Optimizing an antibody Fv against a TfoX N-terminal domain-containing protein

The target was a TfoX N-terminal domain-containing protein from Rhodobacterales, and the binder was an antibody Fv, a heavy and a light variable domain. Everything below, structures and outcomes alike, was computed; nothing was measured in an assay. Residues are numbered sequentially along each chain, not by an antibody scheme.

Target sequence: MRTQADIRAILERLAEAEPDLTVKGKKTPYLAVNGNMFAFIDPEAALCLRFAEADRAALAAQFGVGPVMQYGAVMRGYVALPSAVISDDARLTELFARCVDRARALKPKPTER

Starting design: VH: EVQLVQSGPELKKPGASVKVSCKASGYKLKRYATNWVRQAPGQGLEWMGWILASLGKPTYADDFKGRFVFSLDTSVSTAYLQISSLKAEDTAVYYCERYSFFDNWGQGTLVTVSS VL: DIQVTQSPSSLSASVGDRVTITCITSTDGLYYTNWYQQKPGKVPKLLISGASYLQPGVPSRFSGSGSGTDFTLTISSLQPEDVATYYCLQTGNNFSTFGQGTKVEIK

Structure prediction before any mutation:
Amino acid sequence: MRTQADIRAILERLAEAEPDLTVKGKKTPYLAVNGNMFAFIDPEAALCLRFAEADRAALAAQFGVGPVMQYGAVMRGYVALPSAVISDDARLTELFARCVDRARALKPKPTER
Amino acid sequence: EVQLVQSGPELKKPGASVKVSCKASGYKLKRYATNWVRQAPGQGLEWMGWILASLGKPTYADDFKGRFVFSLDTSVSTAYLQISSLKAEDTAVYYCERYSFFDNWGQGTLVTVSS
Amino acid sequence: DIQVTQSPSSLSASVGDRVTITCITSTDGLYYTNWYQQKPGKVPKLLISGASYLQPGVPSRFSGSGSGTDFTLTISSLQPEDVATYYCLQTGNNFSTFGQGTKVEIK
Repeated sequence: MRTQADIRAILERLAEAEPDLTVKGKKTPYLAVNGNMFAFIDPEAALCLRFAEADRAALAAQFGVGPVMQYGAVMRGYVALPSAVISDDARLTELFARCVDRARALKPKPTER
Repeated sequence: EVQLVQSGPELKKPGASVKVSCKASGYKLKRYATNWVRQAPGQGLEWMGWILASLGKPTYADDFKGRFVFSLDTSVSTAYLQISSLKAEDTAVYYCERYSFFDNWGQGTLVTVSS
Repeated sequence: DIQVTQSPSSLSASVGDRVTITCITSTDGLYYTNWYQQKPGKVPKLLISGASYLQPGVPSRFSGSGSGTDFTLTISSLQPEDVATYYCLQTGNNFSTFGQGTKVEIK
């Protein structure tokens, strides 16, 4: 069974293949682009990626997974990747690329002034 | 639009080599795995393995370790299959495929190995 | 490597018949089952991914089911345009294996 540290190492390798991505956070490792979070690792070591809703729905159906929850809240747009995906480098890399492309297309979030 | 366009048919003698190309458009080749699949005449599909730029070296099915070499040239968005020391039983159609939840196949390349 | 046994190797049925094709793998866990259709002279076409997810544009008479080591493709009402060879693919853990194929014909 993979630990959160194991999944963090995987996310760091995925991020190295993309410009300007660095895994942040201690308790909840995550990635963001222009203030928009698109990946995080939950306390049970699940890698959660954020997609456009059509992709999210298709992937959740294919994986047979329900909504992503973090601290009792529904994490909109996220899919928790099952072990079968984490174990398959081609599948994992494809899904990461899709969520990165979506995230880079979003408008930057304004920060508090 | 995603497209994979393969090089044309090849007629080779046993012992020769062949290099099949697979030009990808509509996506970044370096971000998606490219599968190779073989189909001998009248036979079923055989998965040969895959290659992904970010992973250093290709993965091959057991029957395809040795004489079969996958490579990429991402600057021209092209994947390659090279087969050395060709044998008559290598006669087949060779497909490239974008390894994806959303399927895309090249049109296939017939390689004929004949004395 | 995964071993995949697809059955039957061929079948002949009438238009409107329910057709079932089975795929049994030597191992379970970390794998997805995809189903492909290949018409004569054509490239293969993905019909179903992840055992049961119907690809966009594929007619609803096609469905997939199964879990563990046993997977099934069903055509609820066979049509003339469904004459093809069907392949299952077990994919995961960086490896894939096709079944040997099932040739479907109309009586």

The starting design was modelled against helical surface and nearby loops of the target. Heavy R31, in CDR-H1, formed salt bridges with target E18 and D101, and its side chain hydrogen-bonded to the backbone of A97. In CDR-H2, heavy W50 lay against D89 and A90, L52 against T93, and L55 against D89. In CDR-H3, heavy Y99 covered A90 and R91, while F101 sat among L59, F63, R91 and L95. The light chain added L30 and Y32 around A84, with N94 hydrogen-bonded to D89. Each candidate changed one or more residues of the best design so far and was compared with it.

The first candidate carried heavy K30I, in CDR-H1. This replacement was expected to reduce affinity greatly, so the starting design stayed in place. K30 had made no steady contact with the target, and no dependable placement was modelled for I30. The contacts therefore do not explain the size of the drop.

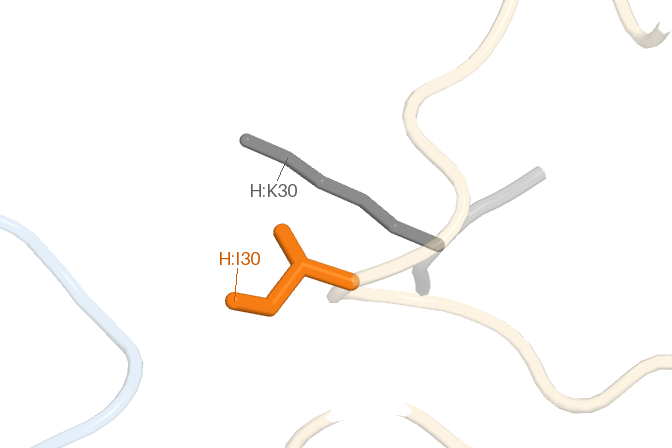
Heavy K30I, with the old side chain in gray and the new one in orange; no target residue, which would be blue, is close enough to be drawn. Throughout, dashed lines are the polar contacts of just the one model drawn; the discussion ignores those that don't recur across predictions.

The next candidate carried heavy S54V, in CDR-H2. It was expected to enhance affinity and became the best design so far. S54 had only grazed target T93, whereas the backbone of V54 hydrogen-bonded to R13. Nearby, heavy L52 gained contact with D89 and L55 with L14, and light L30 reached P82. Perhaps the less polar valine suited this partly hydrophobic edge better than serine did.

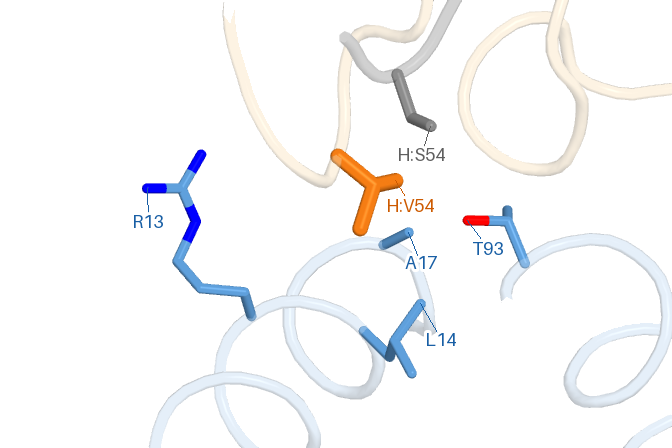
Heavy S54V, drawn with target residues R13, L14, A17 and T93.

Heavy L55F enlarged a hydrophobic side chain one position along CDR-H2. Affinity was expected to stay about the same, and the replacement was not carried forward. L55 had touched L14 and D89; F55 touched those two plus I10, R13 and L92. Both side chains are hydrophobic, which may be why the exchange was tolerated, but the wider contact brought no predicted gain.

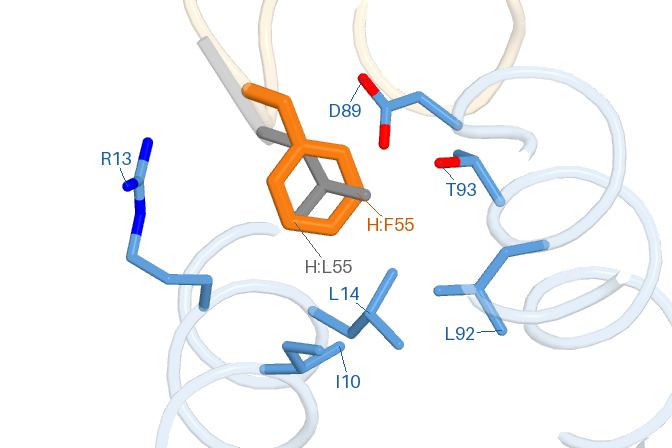
Heavy L55F, drawn with target residues I10, R13, L14, D89, L92 and T93.

Four replacements came together in the next candidate: heavy A33T, W50S and V54M, and light Y31W. Together they were expected to reduce affinity greatly, and the best design so far was kept. It had A33 and W50 against A90, the V54 backbone bonded to R13, and light Y31 only brushing R91. None of the new side chains could be placed with confidence. Losing the large aromatic surface of W50 is a plausible contributor, though the set cannot be separated.

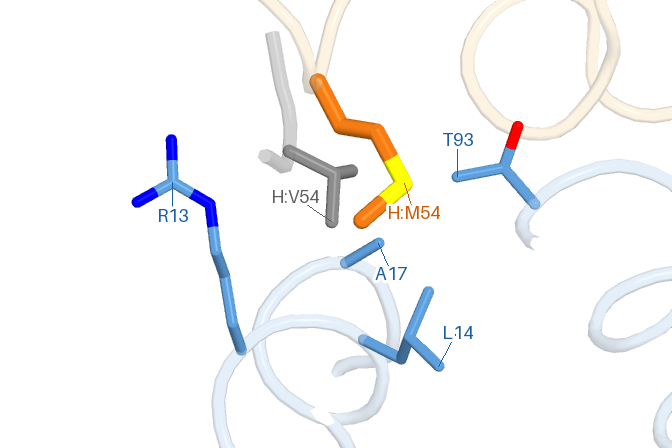
Heavy V54M, drawn with target residues R13, L14, A17 and T93.

Heavy R31K and F101M were then combined with light G92L and N94D. The combination was expected to reduce affinity greatly and was set aside. R31 had held E18, D101 and the backbone of A97; F101 had touched R98 and bonded to E94 through its own backbone. Light G92 had been a marginal neighbor of D88, while N94 had bonded around S87, D88 and D89. No reliable arrangement emerged for the new residues. One likely problem is N94D, which would set a negative charge beside D88 and D89.

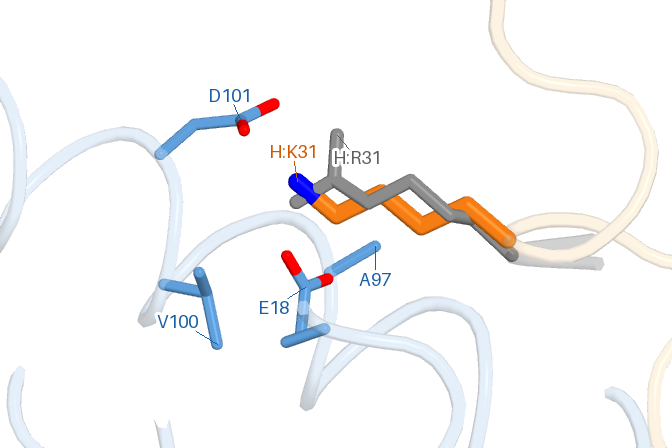
Heavy R31K, laid onto the earlier design's pose, with target residues E18, A97, V100 and D101.

Another candidate joined heavy Y32F and L55N with light Y31G and A51K. It was expected to reduce affinity greatly, leaving the best design so far unchanged. The binder shifted on the target. F32 kept contact with E94 but not A97, and N55 lost the steady contacts L55 had made with L14 and D89. Light G31 only grazed A84, while K51 gained a backbone-to-backbone hydrogen bond with Q62 and contact with G64. Heavy V54 also lost its bond to R13. Polar asparagine probably suited the hydrophobic patch at L14 less well than leucine, but the other changes may matter too.

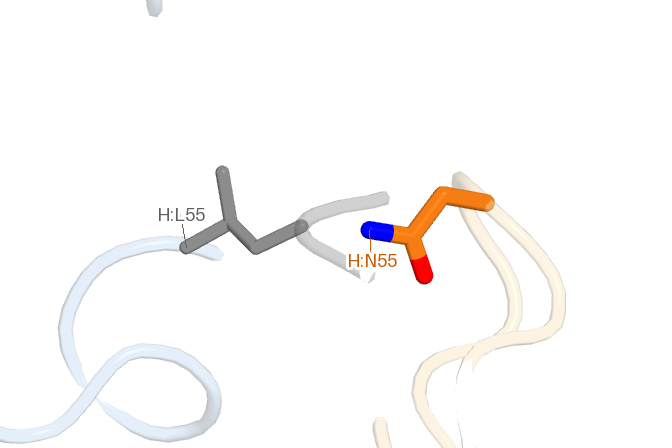
Heavy L55N, with the old binder laid onto the new pose; no target residue is close enough to be drawn.

Heavy K30R, in CDR-H1, was tried alone. It was expected to leave affinity about the same, and K30 was retained. K30 had rested on target A17, and R30 only skimmed E16 and A17. Keeping the positive charge may explain why so little changed.

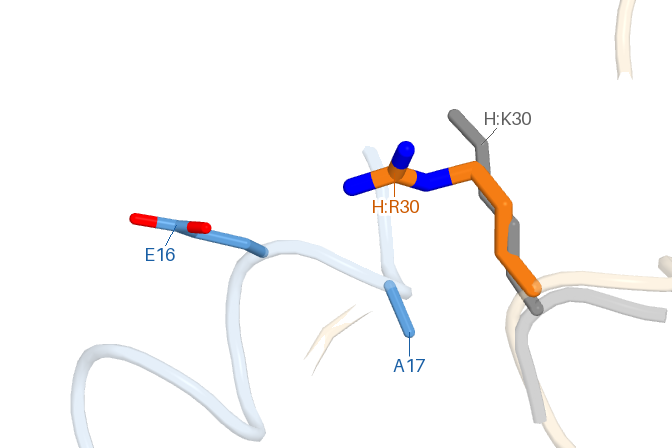
Heavy K30R, drawn with target residues E16 and A17.

The following candidate combined heavy L52N, Y99L and F101Y with light L30D. A large reduction in affinity was expected, and none of the four was kept. L52 had covered D89 and T93, Y99 had covered A90, R91 and E94, and F101 had touched R98. Light L30 had met P82 and formed a backbone hydrogen bond to R91. The model gave no trustworthy position for the replacements. Putting polar side chains where two leucines had made contact may have weakened the fit.

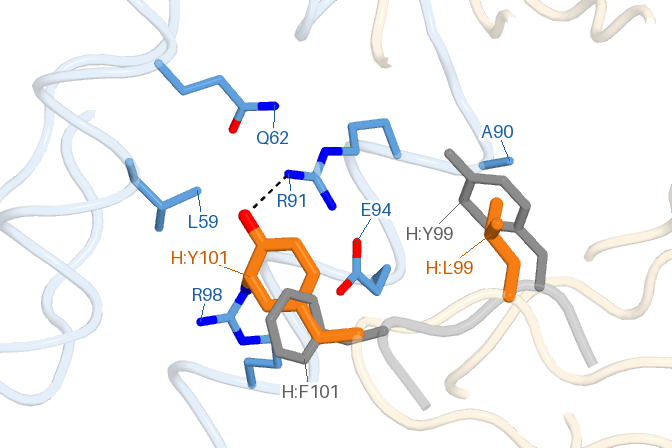
Heavy F101Y and heavy Y99L, drawn with target residues L59, Q62, A90, R91, E94 and R98.

Heavy Y32R and L52D were then paired with light Y31L. Affinity was expected to be reduced greatly, so the best design so far stood. Y32 had lain against E94 and A97, L52 against D89 and T93, and light Y31 near R91. Where the new side chains would settle remained unclear. Repulsion between the acid at heavy 52 and target D89 is a reasonable suspicion.

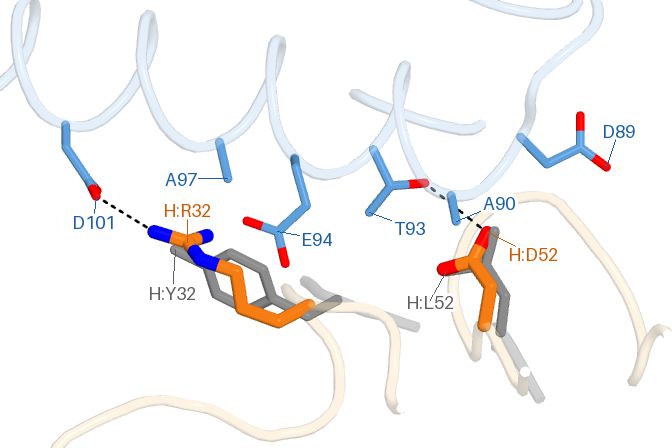
Heavy Y32R and heavy L52D, drawn with target residues D89, A90, T93, E94, A97 and D101.

Next came heavy K30T and Y32R with light Y32H and G92K. This candidate, too, was expected to reduce affinity greatly and was not adopted. Heavy R32 did form a salt bridge with D101, but it gave up the tyrosine's contacts with E94 and A97. T30 now only grazed A17; light H32 still covered R91, and K92 stayed marginal near D88. Elsewhere, A33 lost A90, L52 lost D89, and V54 lost its bond to R13. The new salt bridge apparently did not make up for these losses.

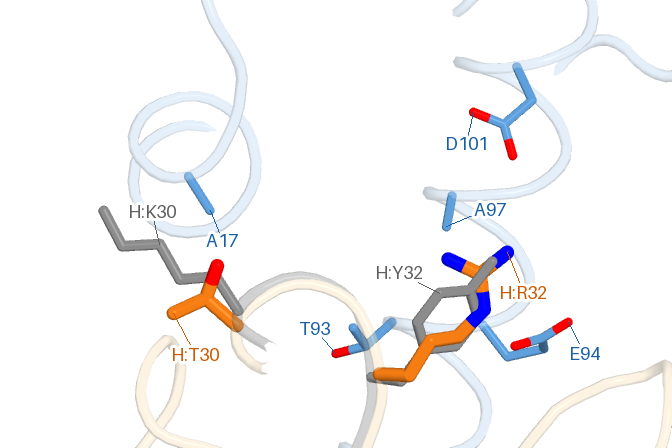
Heavy Y32R and heavy K30T, drawn with target residues A17, T93, E94, A97 and D101.

Heavy L52D returned in a candidate with heavy Y99N and light Y32W. The trio was expected to reduce affinity greatly, and the best design so far was unchanged. The residues replaced had covered D89 and T93 (L52), A90, R91 and E94 (Y99), and R91 (light Y32). Again the modelling offered no firm position for the new ones. The loss of an aromatic ring at Y99 could have contributed, alongside another acid close to D89.

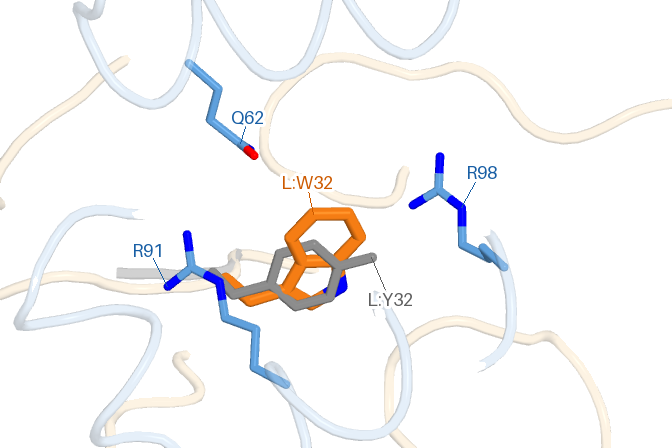
Light Y32W, laid onto the earlier design's pose, with target residues Q62, R91 and R98.

Heavy G56D was next combined with light L30R and Y32F. The result was expected to reduce affinity greatly and was rejected. The binder moved, and D56 lost even the slight contact G56 had with R13. R30 lost L30's contact with P82 and its backbone bond to R91, although light F32 touched A84, V85, D88 and R91. Heavy L52, V54 and L55 lost contacts with D89, R13 and L14 respectively. A charged arginine probably suited the spot beside P82 less well than leucine.

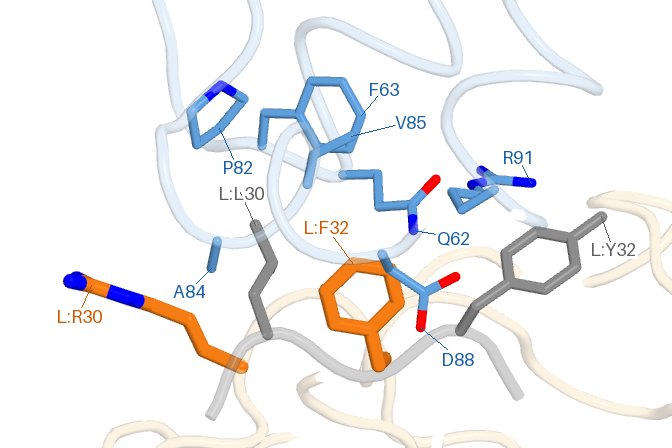
Light Y32F and light L30R, drawn with target residues Q62, F63, P82, A84, V85, D88 and R91.

Another set held heavy V54S and F101W with light G29K and G92I. It was expected to reduce affinity greatly, and the best design so far remained. S54 merely grazed T93, without the backbone bond to R13. W101 lay against Q62 and R91, no longer bonding to E94. Light K29 and I92 made no steady contact, while heavy L52 lost D89 and L55 lost L14. More polar serine at heavy 54 may again have been less suitable, in line with the single replacement S54V.

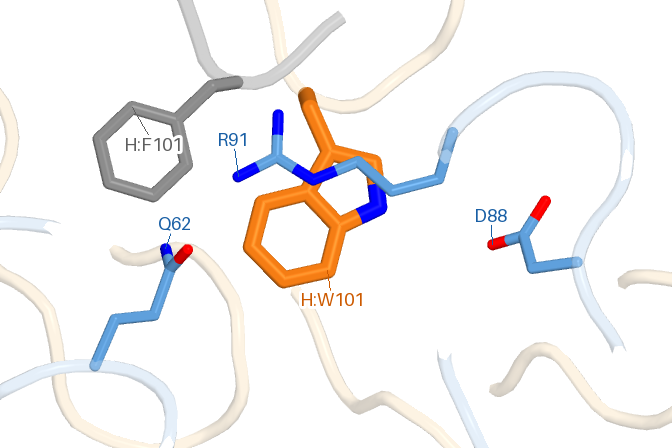
Heavy F101W, with the old binder laid onto the new pose and target residues Q62, D88 and R91.

Heavy W50G and L52H were tried with light N94E. They were expected to reduce affinity greatly and were dropped. G50 left A90 uncovered, and H52 kept D89 but lost T93. Light E94 touched S87 but had none of asparagine's hydrogen bonds around S87, D88 and D89. Negative charge facing those two aspartates is a likely handicap, though the loss of tryptophan could matter as well.

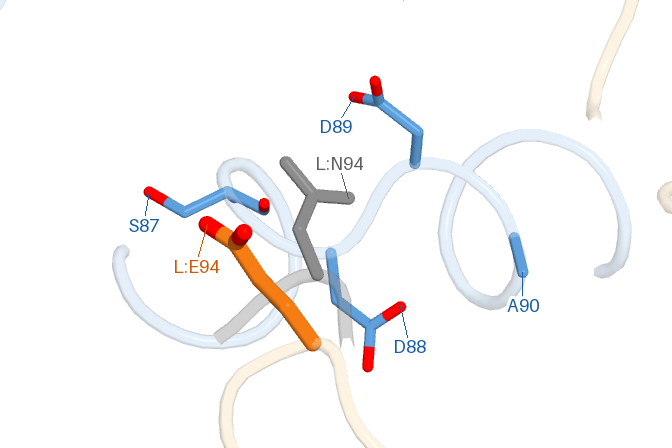
Light N94E, drawn with target residues S87, D88, D89 and A90.

Four heavy-chain replacements were then made together: K28R, K30I, L55F and F101S. The candidate was expected to enhance affinity and became the best design so far. R28 gained a salt bridge with E18 and a side-chain hydrogen bond to the backbone of A17, where K28 had only neared P19. I30 kept contact with A17, F55 spread over I10, R13, L14, D89 and L92, and S101 hydrogen-bonded to E94. The opposite charges of R28 and E18 offer one plausible reason, but the gain belongs to the set.

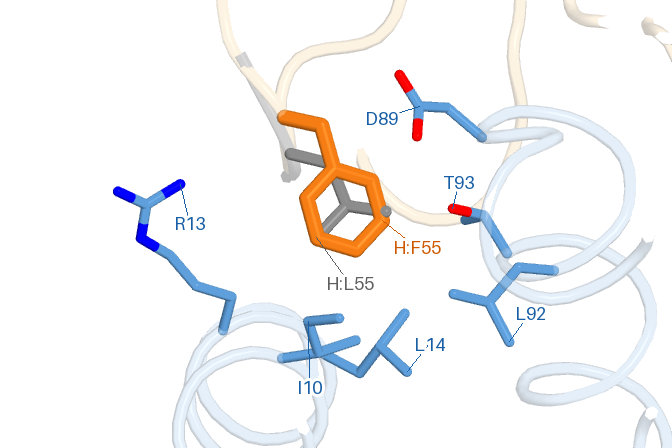
Heavy L55F, drawn with target residues I10, R13, L14, D89, L92 and T93.

From this new base, heavy I30K, V54S and S101F were tried together. They were expected to reduce affinity greatly, and the base was retained. K30 lost A17, and S54 only grazed A17 and T93. F101 settled among L59, Q62, F63, R91 and L95, yet R28 lost its salt bridge with E18 and Y99 lost E94. Broad contact by the phenylalanine was evidently not enough, and the contacts do not show which replacement was most costly.

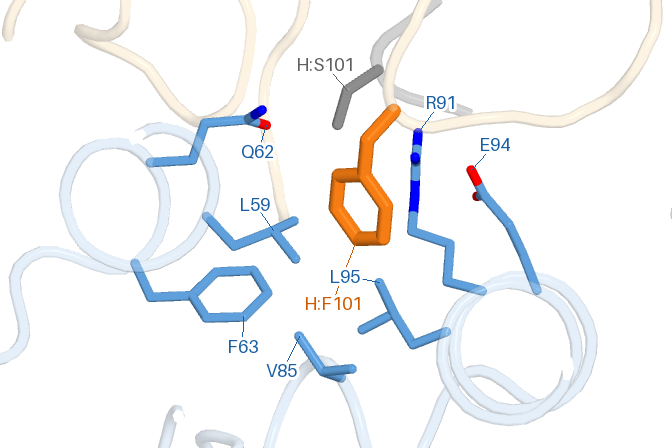
Heavy S101F, with the old binder laid onto the new pose and target residues L59, Q62, F63, V85, R91, E94 and L95.

Heavy P58T was next joined by light Y53T and N93G. This candidate was expected to enhance affinity, and it replaced the best design so far. Neither residue 58 nor light residue 53 made steady contact before or after, and light 93 stayed marginal near D88. Elsewhere, heavy K57 gained a salt bridge with D89 and light L30 gained A84, while light N94 lost some hydrogen bonds. The changed residues' own contacts do not explain the improvement.

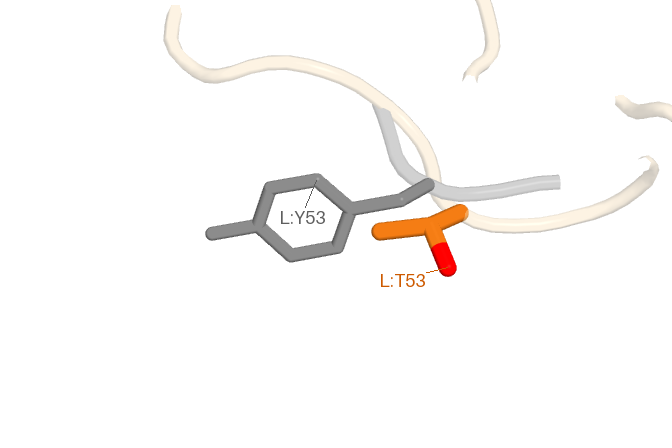
Light Y53T; no target residue is close enough to be drawn.

That candidate was the best overall, and it was expected to enhance affinity greatly over the starting design.

Final design: VH: EVQLVQSGPELKKPGASVKVSCKASGYRLIRYATNWVRQAPGQGLEWMGWILAVFGKTTYADDFKGRFVFSLDTSVSTAYLQISSLKAEDTAVYYCERYSSFDNWGQGTLVTVSS VL: DIQVTQSPSSLSASVGDRVTITCITSTDGLYYTNWYQQKPGKVPKLLISGASTLQPGVPSRFSGSGSGTDFTLTISSLQPEDVATYYCLQTGGNFSTFGQGTKVEIK

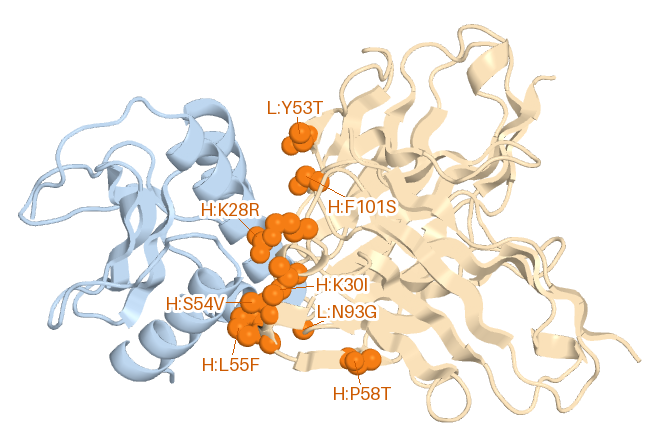
The whole final complex, with the target in pale blue, the binder in pale orange and the side chains that differ from the start as orange spheres.

Taken together, the predictions favor a binder that matches both the charges and the hydrophobic patches of this surface. On the heavy chain, positive side chains at 28 and 31 suit E18, and R31 also reaches D101; lysine at 31 was tried only within a poorly ranked set. W50, L52 and Y99 supply broad contact around D89, A90 and R91, and every set that replaced any of them was expected to lose affinity. Valine at 54 has the clearest support, since it was tested alone against serine. At 55, leucine and phenylalanine ranked about equally when exchanged alone, so a hydrophobic residue seems to matter more than its exact size.

Some positions depend on their surroundings. Isoleucine at heavy 30 ranked poorly alone in the starting design but belonged to a later set that ranked well. Serine at 101 likewise came with a favorable set, so its own value remains unproven. On the light chain, L30 offers hydrophobic contact near F63, P82 and A84, Y32 covers R91, and N94 bonds to D89 without adding charge. The main thing to avoid is extra negative charge facing D88 and D89: acids at heavy 52 and light 94 appeared only in sets with large predicted losses, although none was tested alone. A new salt bridge or a larger contact is no guarantee either, if the rest of the interface loosens around it.